Reading a nanobody interface with Stage V sporulation protein S

The target is Stage V sporulation protein S from Erysipelotrichales, or possibly one domain of it: MKNGNKVMKITKGVIRTEEGIQDIPAYVTKCSSSLMHFLEEGSTVTIKAMGNRAIANTMKTIARAGKLLETENKILEISTPVFILEKIADTDSELAVFNINVSVR

The starting binder is a nanobody of 118 residues: QVQLQESGGGLVQAGGSLRLSCAASGSTFSIDVMGWYRQAPGKEREFVAAITDDGYAKYADSVKGRFTISRDNAKNTVYLQMNSLKPEDTAVYYCAVDLASSDDYDYWGQGTQVTVSS

Predicted structure:
């Protein structure tokens, strides 16, 4: 039995520093560990991402989680990805947010 | 578009403390990184601190141990707690945000003056 649905935000995985824009260390690994935590609880997960780098990080996160699940003889399933328009608070503007659902068979 | 509103600057004696705030209009999905920069007269703008939406933070070496960055995602607000202030911390402090949907990170506040007297 699956344990409800969880929502995860995955970002570009960067931060501004004194030396300029740098990658957050082990960002995809951290995201994959969080995803695995929810999946091992029996949750389904909706991952939300905005922009090209965040979408790439989402796919890398899913791929890493899928590899980990294979070692446990489990199969990761994903939905057809969709873009959903989300309104920016206090404005009339909307942004396209990438959505993909992830579960274990 | 993001609008930034800064507050908390002022005049303080050396060794004192100030807390800067910057509220951003926009959803949490549109704002990935929030941070602070400062610019003293005749100097280049320099990085002070930045924080991600999940709390990962970076600091300039000159402020480590004295300044603490934090954010409240529900309010889209970033804070800078500045302790043990020194005259060399005197500058205009700028709030900055990095949007999720853009590789261009040039959303800046108007700046708030911090003056540390000896």
């Amino acid at each position: 039995m699956k344990n409800g649905n969880k929502v995860m935000k995955i970002t570009k995985g960067v931060i501004r520093t004194e030396e300029g824009i740098q990658d957050i260390p082990a960002y995809v690994t951290k995201c994959s560990s969080s995803l695995m935590h929810f999946l091992e609880e029996g949750s389904t997960v909706t991952i939300k991402a905005m922009g090209n780098r965040a979408i790439a990080n989402t796919m890398k996160t899913i791929a890493r989680a899928g590899k980990l699940l294979e070692t446990e003889n489990k199969i990761l399933e994903i939905s057809t990805p969709v873009f959903i328009l989300e309104k920016i608070a206090d404005t009339d503007s909307e942004l396209a947010v990438f959505n993909i659902n992830v579960s274990v068979r | 578009q993001v609008q930034l509103q800064e507050s908390g600057g002022g005049l303080v004696q050396a060794g004192g403390s100030l807390r800067l705030s910057c509220a951003a209009s926009g959803s949490t999905f549109s704002i990935d990184v929030m941070g602070w920069y400062r610019q003293a007269p005749g100097k280049e703008r320099e990085f002070v601190a930045a924080i991600t939406d999940d709390g990962y933070a970076k600091y300039a070496d000159s402020v480590k141990g004295r300044f603490t960055i934090s954010r409240d995602n529900a309010k889209n607000t970033v804070y800078l707690q500045m302790n043990s202030l020194k005259p060399e911390d005197t500058a205009v402090y700028y709030c900055a945000v990095d949007l999720a949907s853009s590789d261009d990170y040039d959303y800046w506040g108007q700046g708030t003056q911090v003056t540390v007297s000896s």

The site lies mainly on the target's strands and loops. It offers positive charges at K9, K12 and R16, a negative one at E18, and nonpolar side chains at I15, I24 and M50. All three binder loops, CDR1, CDR2 and CDR3, reach it, as does part of the framework. Positions are numbered sequentially along each chain, without an antibody scheme.

Nothing here is measured at the bench: the structures and all effects on binding are computed. Each mutant is built on, and compared with, the best design so far, called the incumbent.

What happens with F to M at position 29 in CDR1, together with T to N at position 52 in CDR2? The pair is predicted to improve binding and becomes the incumbent. F29 lay against target K9, K48 and M50. The flexible methionine keeps the M50 contact and makes a backbone hydrogen bond to K9, while residue 52 shifts from target I15 to I24. Elsewhere, binder A60 meets target E18, and binder D32 loses its salt bridge to K9. Neither mutation can be credited alone.

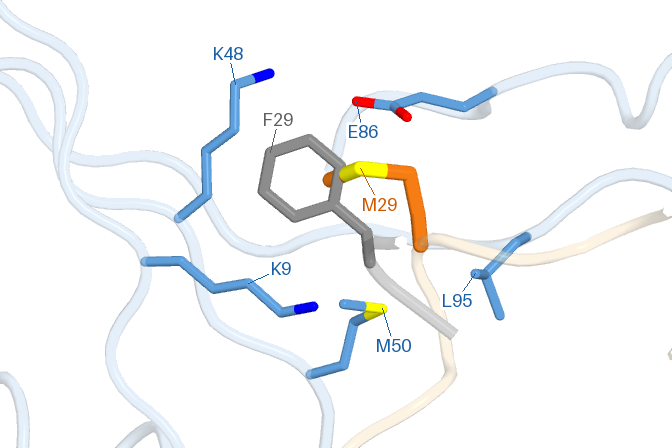
F to M at position 29 near target K9, K48 and M50, with the old side chain gray, the new one orange and target residues blue. Dashes in these pictures mark polar contacts in a single prediction; a bond that most other predictions lack is treated as absent in the text.

How about S to D at position 30 in CDR1? This is predicted to be neutral, so the incumbent stays. Serine only grazes target M50 and L95, whereas aspartate rests against L95. A leucine offers a carboxylate no polar partner, which may offset the closer fit.

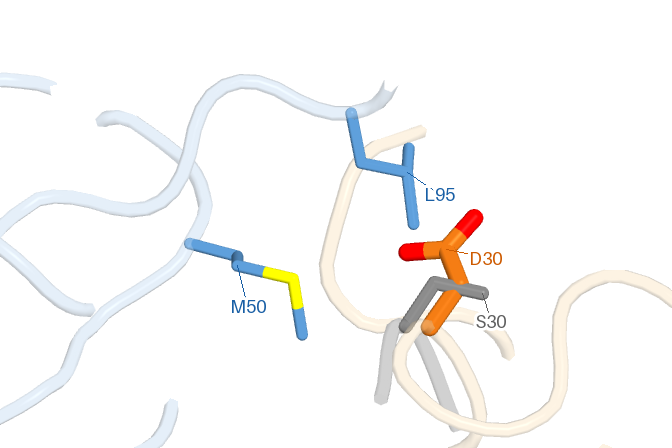
S to D at position 30, with target M50 and L95.

Does anything follow from G to Q at position 26 in CDR1 and D to E at position 54 in CDR2? Predicted binding is essentially unchanged, and neither is kept. Residue 26 brushes target I88 before and after, with glutamine also skimming A89. D54 hardly reaches target Y27, and E54 finds no lasting partner. Both positions appear peripheral in this incumbent.

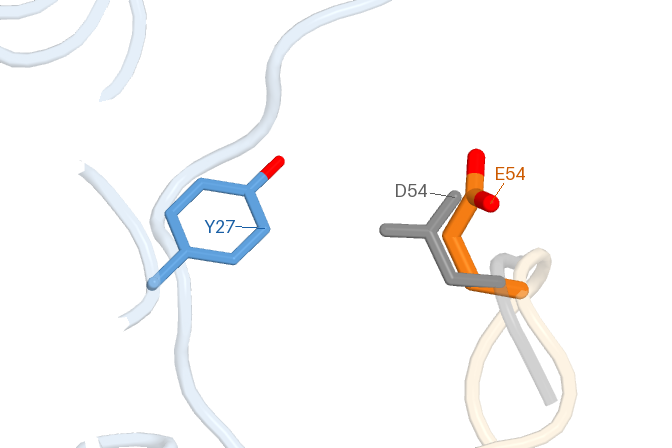
D to E at position 54, with target Y27.

What of S to G at position 27 in CDR1, with Y to K at position 56 in CDR2? The mutant is predicted to be strongly deleterious and is discarded. S27 sat against target I88, and Y56 covered target I15, I24 and P25. No reliable bound structure emerges. Trading a ring for a charge on that nonpolar patch is a plausible cause, though glycine could also loosen CDR1.

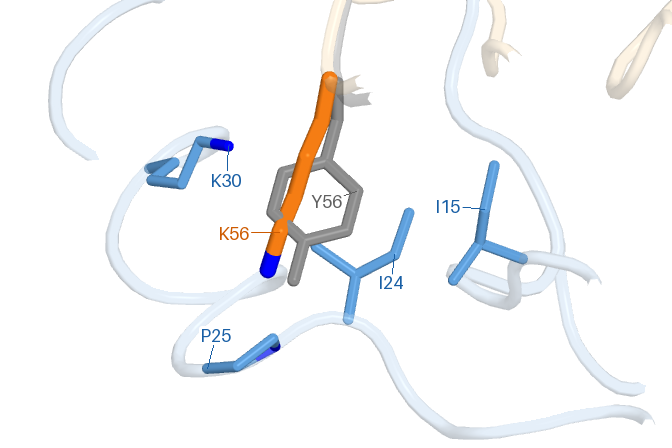
Y to K at position 56, laid onto the earlier design's pose, with target I15, I24, P25 and K30.

Suppose we make D to S at position 32 in CDR1 and L to P at position 99 in CDR3? Together they are predicted to impair binding severely, and both are dropped. D32 touched target T11, and the backbone of L99 hydrogen-bonded to target K12. The mutant cannot be placed with confidence. Proline restricts the backbone and lacks an amide hydrogen, while serine removes a charge near the target's lysines; either could matter.

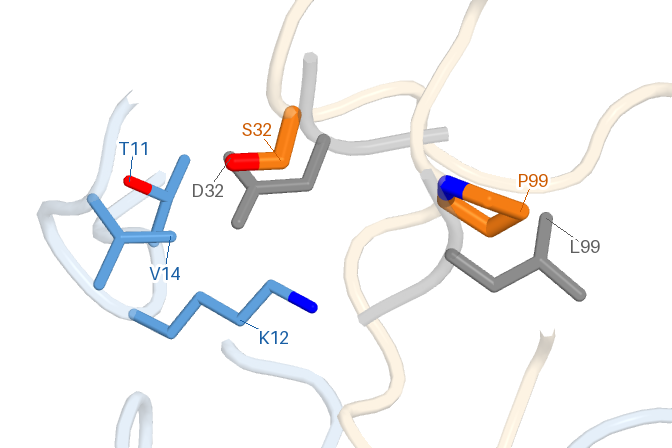
D to S at position 32 and L to P at position 99, with target T11, K12 and V14.

What do M to E at position 29 and D to E at position 98 in CDR3 bring? A large predicted impairment of binding, so the incumbent stands. M29 lay on target M50, and D98 both packed against target R16 and formed a salt bridge with it. With no dependable structure for the mutant, we can only infer that a charge suits the methionine's place poorly, or that the longer acid misaligns the bridge.

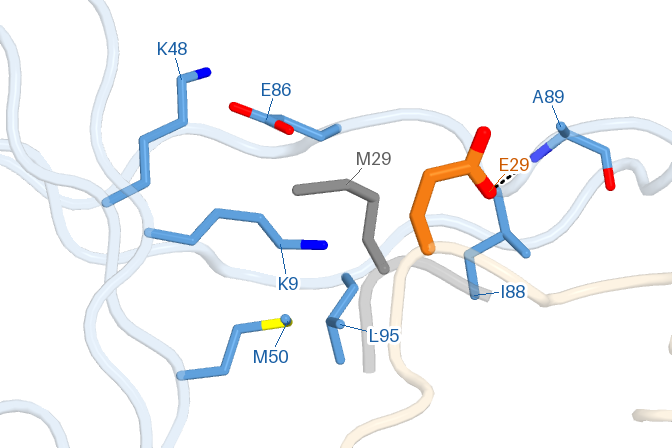
M to E at position 29, with target K9, K48, M50, E86 and L95.

How does the binder take V to F at position 33 in CDR1, plus A to F at position 100 in CDR3? The combination is predicted to be deleterious and is set aside. Valine touched target I15, and the ring extends to V14, R16 and I21 as well. Residue 100 stays on target M50. Binder D103 gains a salt bridge to target R53, while A60 leaves E18. The contacts do not explain the decline, and a wider footprint evidently need not fit better.

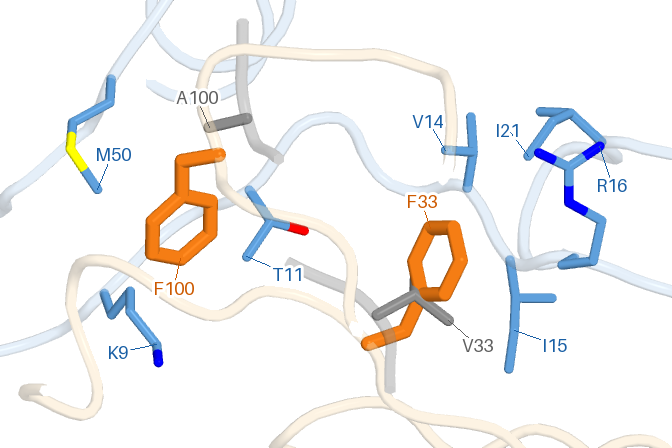
V to F at position 33 and A to F at position 100, with target V14, I15, R16, I21 and M50.

And D to W at position 98, by itself? It is predicted to be highly deleterious and is not retained. The aspartate's salt bridge to target R16 becomes impossible, and no trustworthy complex is obtained. This single mutation shows that the position matters, probably through both charge and size, since the mutant carrying glutamate here also fares badly.

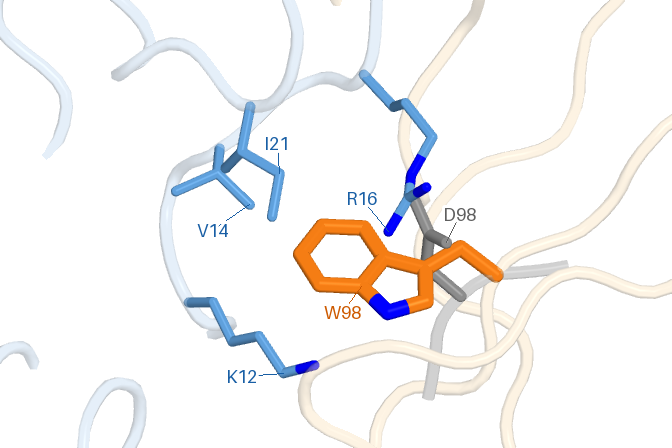
D to W at position 98, with target K12, V14, R16 and I21.

Where do V to I at position 33 and Y to Q at position 105 in CDR3 lead? They are predicted to be beneficial, and both enter the incumbent. Isoleucine keeps target I15 and adds V14, while neither residue at 105 holds a consistent contact in this comparison. Binder D32 gains a salt bridge to target K12, and binder D53 settles against K9. One extra carbon may fill the space at 33 better than a ring, but the mutations are not separated.

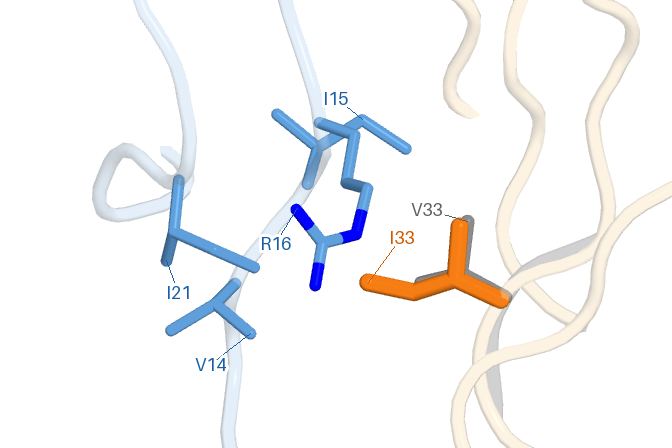
V to I at position 33, with target V14, I15, R16 and I21.

What about S to Q at position 30? This mutation is predicted to improve binding and is carried forward. Serine's glancing contact with target M50 and L95 gives way to packing on L95. Aspartate reached the same leucine without benefit, albeit in an earlier incumbent, so glutamine's greater length and lack of charge may be what counts.

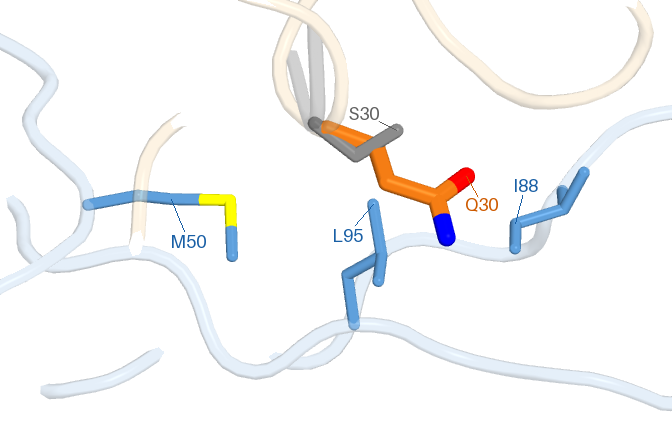
S to Q at position 30, with target M50, I88 and L95.

What does D to G at position 32 do? It is predicted to impair binding, and aspartate stays. The salt bridge to target K12 disappears, glycine makes no stable contact, and binder M29 slips off target A49. Both the lost charge and a more flexible loop could contribute.

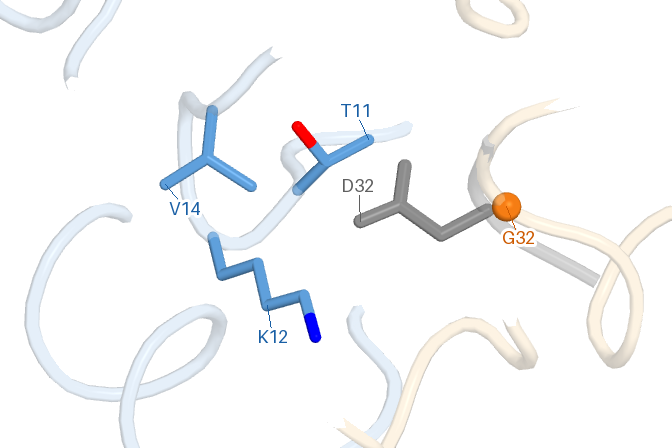
D to G at position 32, with target T11, K12 and V14.

How does Y to W at position 56 fare? It is predicted to be sharply deleterious, leaving the incumbent in place. Tyrosine rests on target I15 and I24. Tryptophan keeps both and adds P25 and K30, while binder N52 gains contact with I15. These contacts give no reason for so large a drop, though the bulkier ring may fit awkwardly.

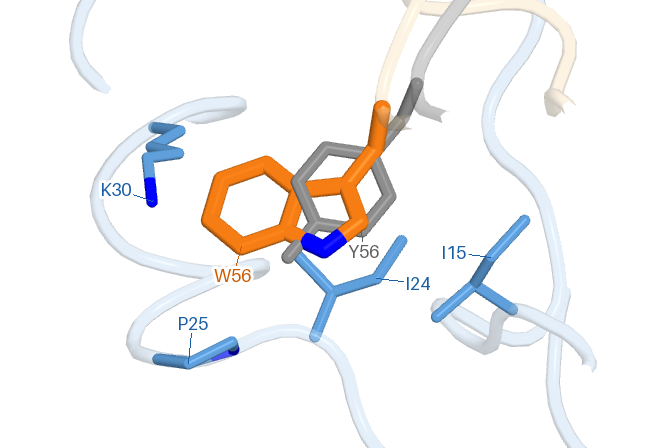
Y to W at position 56, with target I15, I24, P25 and K30.

What if we combine M to F at position 29 with K to A at position 58 in CDR2? The result is predicted to be deleterious and is not adopted. M29 now lies among target K9, K48, A49 and V97; phenylalanine exchanges A49 for E86. Lysine spanned target I15 and T17, but alanine reaches only T17. Binder N52 gains packing on I15 and a hydrogen bond to the backbone of target V14, apparently without compensating. Either the rigid ring or the shortened side chain could be responsible.

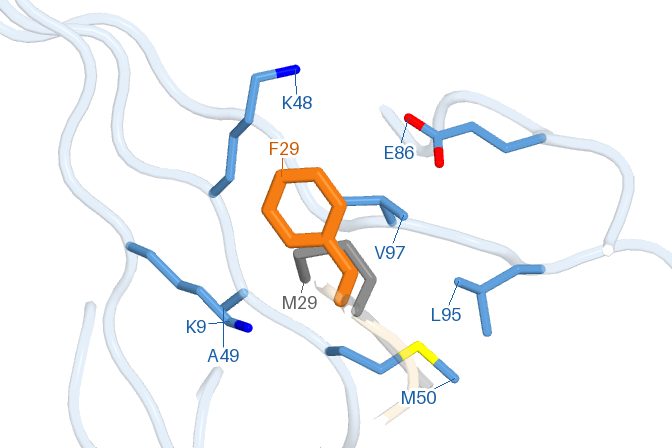
M to F at position 29, with target K9, K48, A49, E86 and V97.

What comes of M to Q at position 29 alongside A to D at position 50 in CDR2? Binding is predicted to be greatly impaired, and the incumbent holds. Methionine packed among target K9, K48, A49 and V97, and alanine against target R16. The mutant has no credible bound arrangement. An acid beside arginine looks attractive, but it may lack room, and glutamine puts a polar group where a nonpolar one sat.

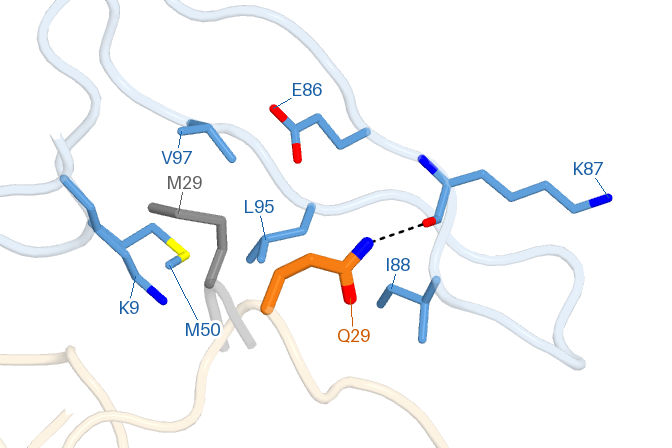
M to Q at position 29, with target K9, M50, E86, L95 and V97.

What is the effect of Y to F at position 56? This is predicted to impair binding, so tyrosine remains. Phenylalanine keeps target I15 and I24 and adds P25, but CDR1 rearranges. The backbone hydrogen bond to target K9 passes from binder T28 to M29, which stops packing on K9 and A49, and binder D32 touches target T11. Tyrosine's size and hydroxyl may together set the fit, although no hydrogen bond from that hydroxyl is identified.

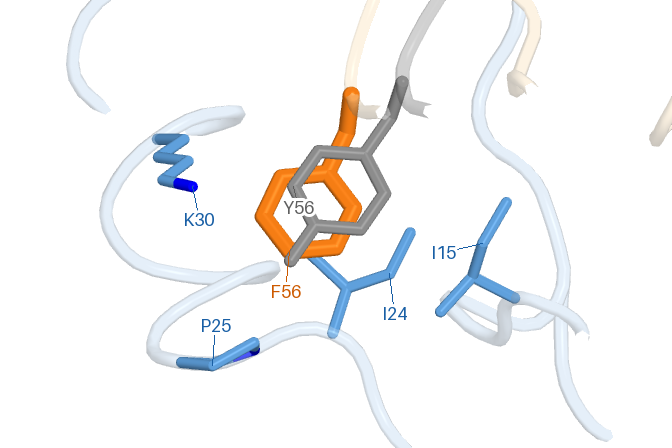
Y to F at position 56, with target I15, I24, P25 and K30.

Does T to A at position 28 in CDR1 make a difference? It is predicted to be neutral, and the incumbent keeps threonine. Both residues hydrogen-bond to target K9 through the backbone, which likely explains why the side chain matters little.

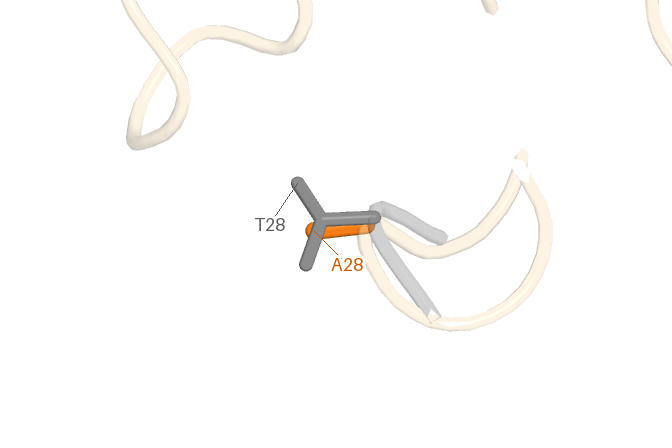
T to A at position 28, with no target residue close enough to be drawn.

The best design carries M29, Q30, I33, N52 and Q105. It is predicted to bind far better than the start, with a confidently modelled interface, and its sequence is: QVQLQESGGGLVQAGGSLRLSCAASGSTMQIDIMGWYRQAPGKEREFVAAINDDGYAKYADSVKGRFTISRDNAKNTVYLQMNSLKPEDTAVYYCAVDLASSDDQDYWGQGTQVTVSS

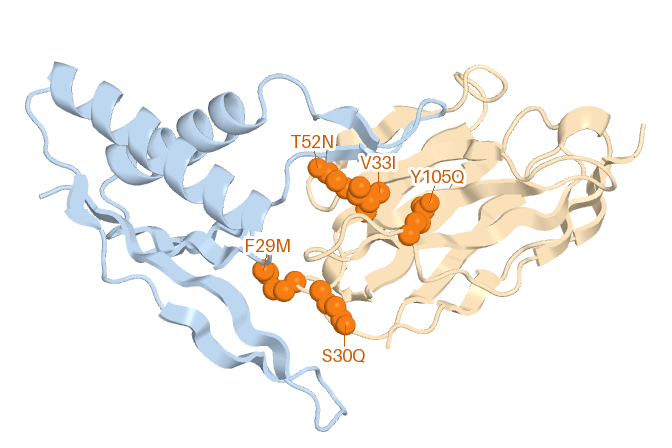
The whole final complex, with the target pale blue, the binder pale orange and side chains that differ from the start as orange spheres.

What does this target want from a binder? The predictions favor acids facing its positive charges: binder D98 at target R16 and D32 at K12, both costly to replace. The final model also pairs binder D53 with K9, and D103 with K12 and R53, though neither is tested. Backbone hydrogen bonds join binder residues 28 and 31 to K9, and 99 and 102 to K12.

For packing, the predictions favor tyrosine at binder position 56 on target I15 and I24, and glutamine at 30 on L95. Methionine at 29 and isoleucine at 33 also seem well suited, though each arrives with a second mutation. Binder F47 and K58 extend the interface along target I15 to E18, while the side chains at 26, 28 and 54 appear tolerant.

The predictions argue against other rings at 56, tryptophan at 98 and glycine at 32. On weaker evidence from paired mutations, they also disfavor polar residues at 29, lysine at 56, aspartate at 50, proline at 99 and added bulk at 33 and 100 together. Throughout, they reward a fitting size and charge more reliably than additional contacts.